User: What is the target, and where does the nanobody sit on it?

Target: GYIASLHELATTERRFYSKLSDIKSQILRPLLSLENLGTTTTVQLLQEVASRFSKLCYLIGQHGASLSSFLHGVKEARSLVILKHSSLFLDSYTEYCTSITNFLVMGGFQLLAKPAIDFLNKNQELLQDLSEVNDENTQLMEILNTLFFLPIRRLHNYAKVLLKLATCFEVASPEYQKLQDSSSCYECLALHLGRK

Starting nanobody: EVQLVESGGGVVQPGRSLRLSCAASGFTFSEYAMHWVRQAPGKGLEWIGNIYFSGSTFYNPSLKSLVTISRDDSTNTLYLQMNSLRAEDTAIYYCARDSYDIETGWSESFDSWGKGTLVTVSS

Expert: The target is a portion of human alsin (ALS2), and the site is a helical surface. None of these binders has been made or tested, so structures and outcomes alike are predictions. Numbering runs sequentially along each chain, without an antibody scheme.

In CDR1, binder E31 forms a salt bridge with target K55. In CDR2, F53 nestles among target L59, Q62, V81, H85, L88 and F89. In CDR3, D98 and Y100 lie against target Y58.

User: I need a binder at least as good as this starting template. Does E108D+S109A clear that bar?

Expert: Yes, it is predicted to match it, though a tie leaves the template unchanged. Neither CDR3 position holds a lasting contact before or after, which may explain the tolerance.

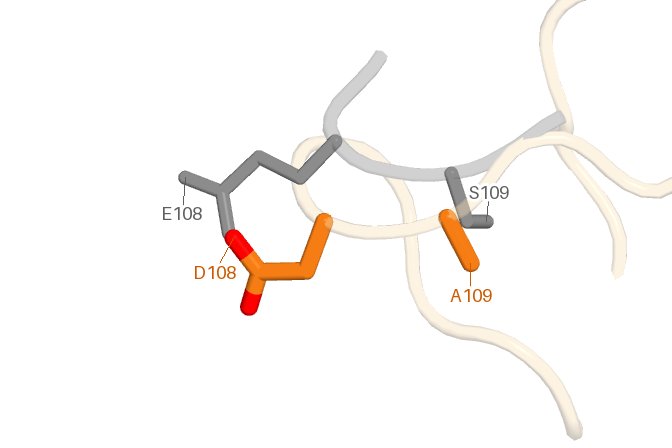
E108D+S109A, with old side chains gray and new ones orange; target residues, blue in close-ups, are too distant to appear here. Only one of the repeated predictions is pictured each time, with dashes for its possible hydrogen bonds; the discussion ignores those that don't recur across predictions.

User: Would you expect S30D+A33S+E103Y to help engagement?

Expert: No, it should hinder it severely. In the template, A33's backbone hydrogen-bonds to target Y58 and Q62, and E103's to target R29. The variant has no reliable placement, so contacts cannot identify the culprit.

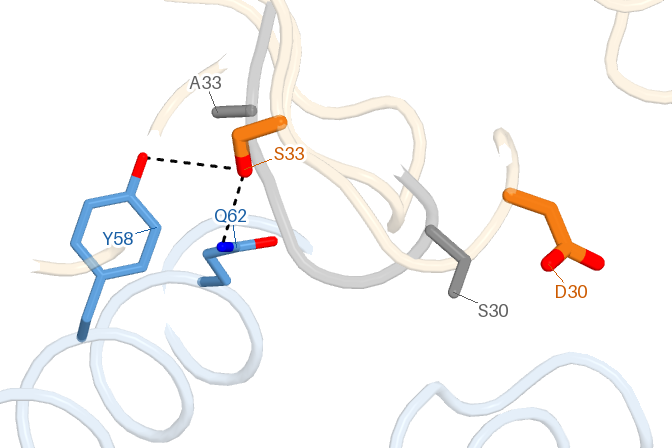
A33S and S30D, with target Y58 and Q62.

User: Could G55E+S99I boost binding?

Expert: No, predicted binding falls sharply, leaving no trustworthy pose. Binder G55 has no stable contact and S99 only grazes target Y58. Larger side chains may distort these loops, but either mutation could be responsible.

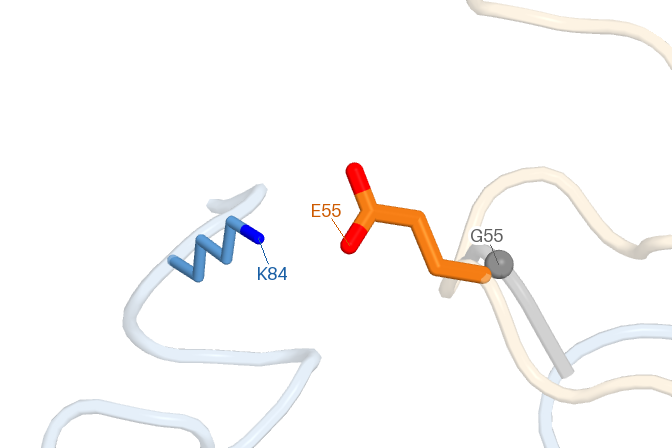
G55E, with target K84.

User: Does F58Y+I102L+W106E at least equal the template?

Expert: Yes, it is predicted to surpass it, and becomes the template. Binder F58 rests on target S69, whereas tyrosine reaches both A65 and S69 and hydrogen-bonds to their backbone, plausibly through its added hydroxyl. L102 replaces isoleucine's glancing contacts with packing against target Y58, and binder Y100 gains a bond to target K55's backbone. Position 106 has no lasting contact either way. The round cannot apportion credit.

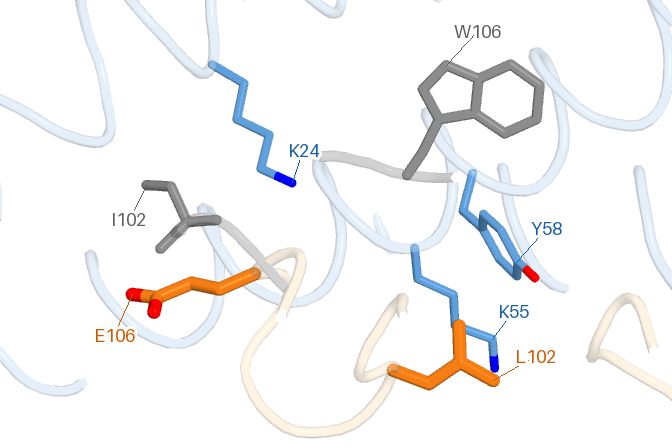
I102L and W106E, with target K24, K55 and Y58 and the old binder overlaid on the new pose.

User: Should S30R+E108H help engagement?

Expert: No, predicted engagement seems unaffected, so the template stays. Neither position settles against the target. Binder D101 gains salt bridges to target K24 and R29, perhaps offset by lost packing on target S54, Y58 and A65.

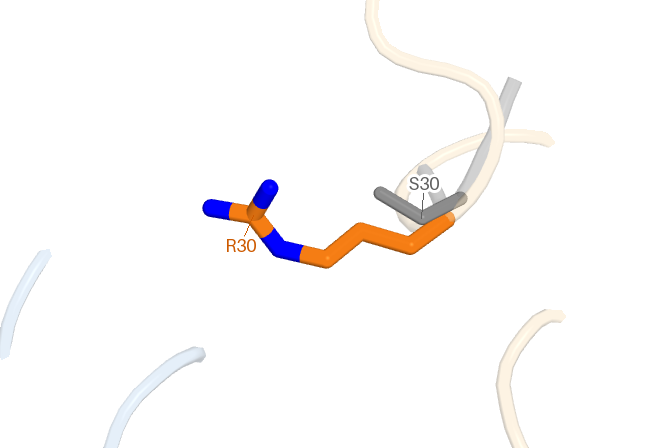
S30R, with no target residue near enough to draw.

User: Could L102Y+E106W strengthen binding?

Expert: No, it is expected to weaken it. Y102 keeps leucine's contact with target Y58 and adds a backbone bond to K24, while W106 finds no steady partner. Contacts elsewhere shift just as in the previous, neutral round, so they do not explain the decline.

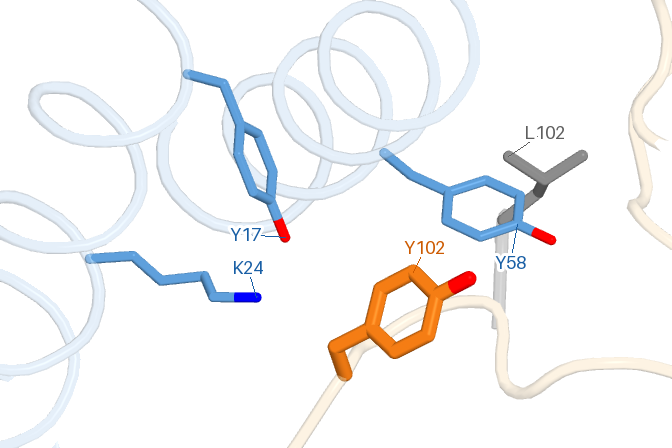
L102Y, with target Y17, K24 and Y58 and the old binder overlaid on the new pose.

User: Does Y58W+L102I+E106W meet the template's standard?

Expert: No, it is predicted to fall short. Binder W58 only brushes target A65, losing tyrosine's hydrogen bonds. I102 lies against target S51 and S54 instead of Y58, and W106 reaches K24, S25 and R29. The lost bonds may matter, though this round does not isolate them.

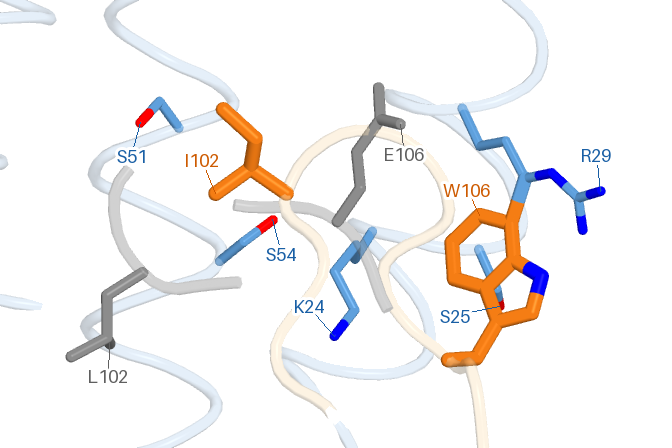
L102I and E106W, with target K24, S25, R29, S51 and S54 and the old binder overlaid on the new pose.

User: Would you expect L102I+E103W+S107R+E108H to help?

Expert: Yes, it should help, and it becomes the template. I102 leaves target Y58 for K24, L28 and A50, with backbone bonds to R29 and S54. Where E103 merely skims target S51, W103 lies against R29 and L32. An indole ring suits both leucine and arginine's long side chain, so covering this patch plausibly contributes. Binder positions 107 and 108 make no lasting contact, but all four mutations carry forward.

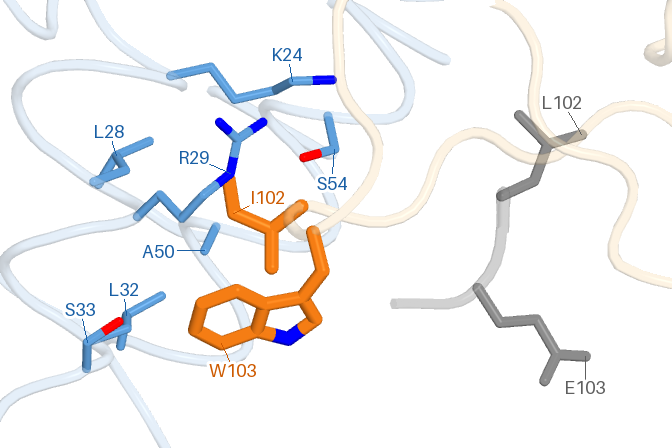
L102I and E103W, with target K24, L28, R29, L32, S33, A50 and S54 and the old binder overlaid on the new pose.

User: Could W103Y+E106W+R107E boost binding?

Expert: No, modelled binding stays level and the template stands. The smaller Y103 keeps target R29 but loses L32. W106 packs against target Y17, Y58 and G61 and hydrogen-bonds to Y17, where glutamate makes only glancing contacts elsewhere. Binder position 107 remains unengaged. Gains and losses may cancel.

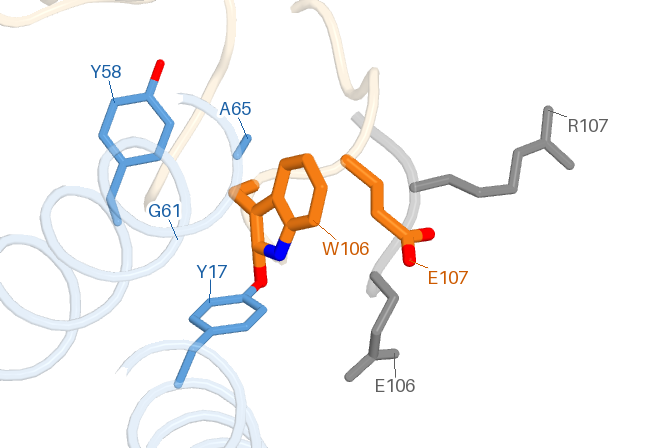
E106W and R107E, with target Y17, Y58, G61 and A65 and the old binder overlaid on the new pose.

User: Is S30R+I102M+S109A at least as good as the template?

Expert: Yes, it is a predicted match, without replacing it. Flexible M102 keeps target K24 and L28 and adds packing on R29 and L32, but loses A50 and the bond to S54, apparently an even trade. Binder R30 grazes target L88 and D91, and A109 has no steady partner.

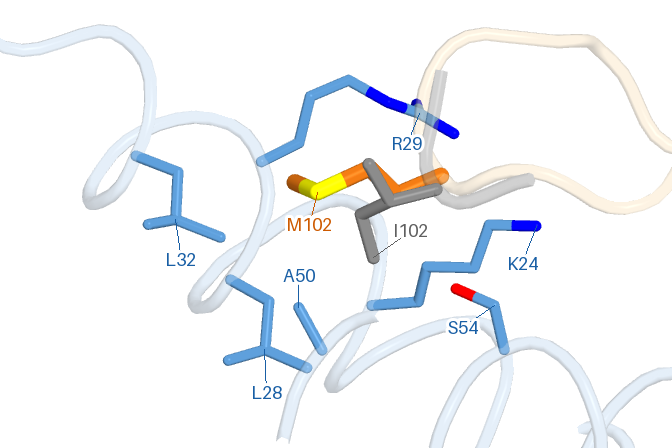
I102M, with target K24, L28, R29, L32, A50 and S54.

User: Should S30R+A33S+I102L improve engagement?

Expert: No, it is expected to hinder it greatly. S33 keeps the backbone bond to target Y58 and adds a hydrogen bond to Q62. However, binder E31 and F53 lose their backbone bonds to Q62, and binder S54 loses its bond to target S66. The new hydroxyl may upset that polar network. Meanwhile, L102 contacts target K24, L28, R29 and L32, and R30 brushes L88.

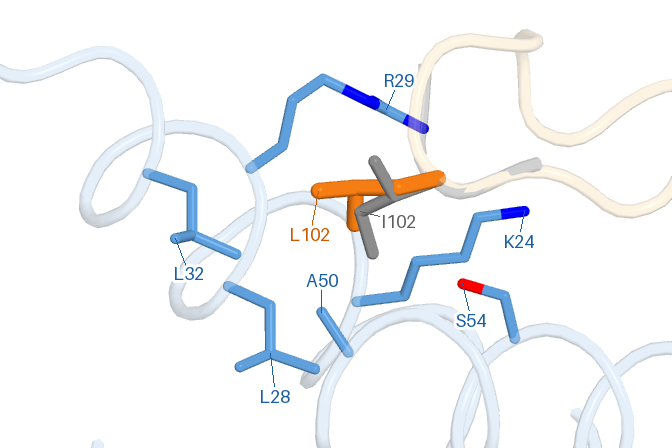
I102L, with target K24, L28, R29, L32, A50 and S54.

User: Could S30R+I102L+S109A strengthen binding?

Expert: Yes, predicted binding improves, making this the template. L102 gives up target K24, A50 and S54 to lie against L28, R29 and L32, keeping its backbone bond to R29. Binder D101 gains a backbone bond to target K24, while R30 and A109 offer little direct contact.

Only position 102 separates this from the methionine variant, so leucine is favored here, perhaps for its less flexible, branched shape. The previous round shares S30R+I102L, which points to A33S as its likely problem.

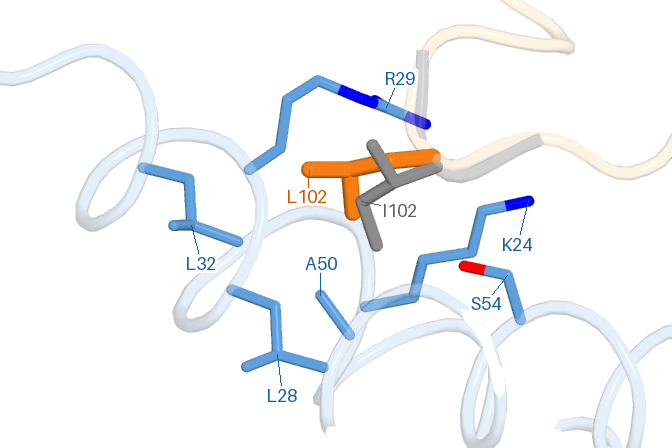
I102L, with target K24, L28, R29, L32, A50 and S54.

User: Does A33Y+Y52S+E106Q clear the bar this template sets?

Expert: No, it is predicted to fall far short, with no dependable pose. Tyrosine may crowd the spot where A33's backbone bonds to target Y58, while Y52S removes a ring lying against target Q62 and A65. Binder E106 has no stable contact to lose. Their separate effects are unknown.

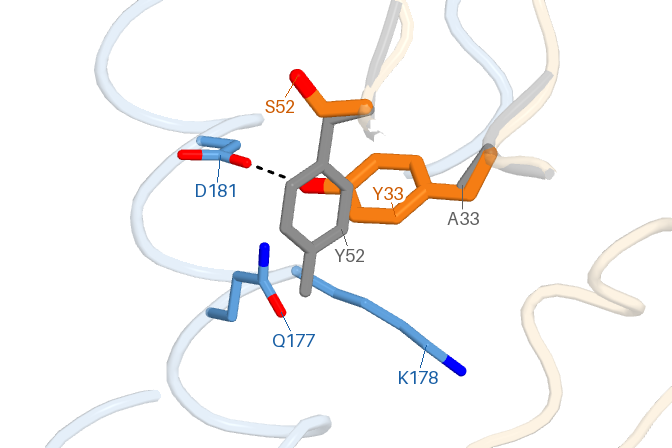
A33Y and Y52S, with target Q177, K178 and D181 and the old binder overlaid on the new pose.

User: Would you expect S99E to help?

Expert: No, it should hinder engagement severely. S99 grazes target Y58, whereas E99 has no steady partner. Despite some new contacts elsewhere, binder E31, Y58 and L102 lose packing on target L88, A65 and L28, respectively. Glutamate's size or charge may disturb CDR3's shape. The earlier variant carrying S99I also fares badly, consistent with a need for a small residue.

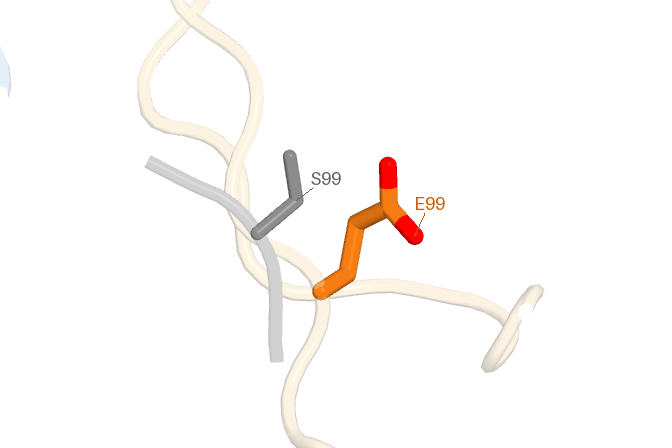
S99E, with no target residue near enough to draw.

User: Which design is best overall?

Expert: The template carrying S30R+F58Y+I102L+E103W+W106E+S107R+E108H+S109A. It is predicted to be far better than the start, with moderate confidence in its interface.

Its sequence: EVQLVESGGGVVQPGRSLRLSCAASGFTFREYAMHWVRQAPGKGLEWIGNIYFSGSTYYNPSLKSLVTISRDDSTNTLYLQMNSLRAEDTAIYYCARDSYDLWTGERHAFDSWGKGTLVTVSS

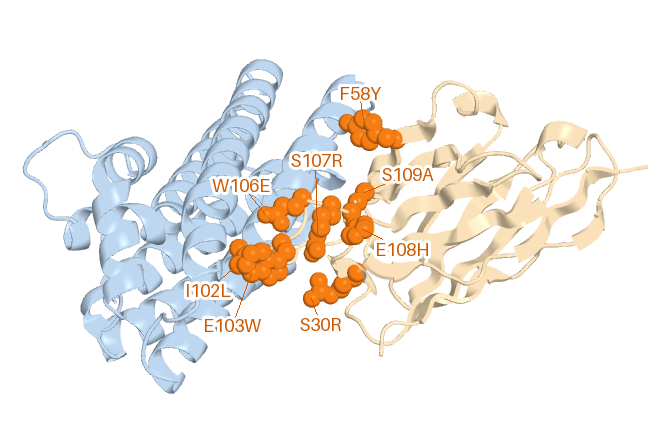
The final complex, with the target pale blue, the binder pale orange and side chains that differ from the start as orange spheres.

User: What does this target want from a binder?

Expert: The predictions favor keeping the core: acidic E31 beside target K55, aromatic Y52 and F53 around target Q62 and the neighboring hydrophobic patch, and D98 and Y100 against target Y58. They also favor designs with a hydrogen-bonding tyrosine at binder 58, and with leucine at 102 and tryptophan at 103 covering target L28, R29 and L32, although those gains arrive in combinations.

They argue for retaining small binder residues A33, S99 and, less certainly, G55. Avoid glutamate at 99 and mutations that disturb the bonds around target Q62. Extra contacts alone are not enough: tryptophan at binder 106 can add packing without any predicted gain for the design.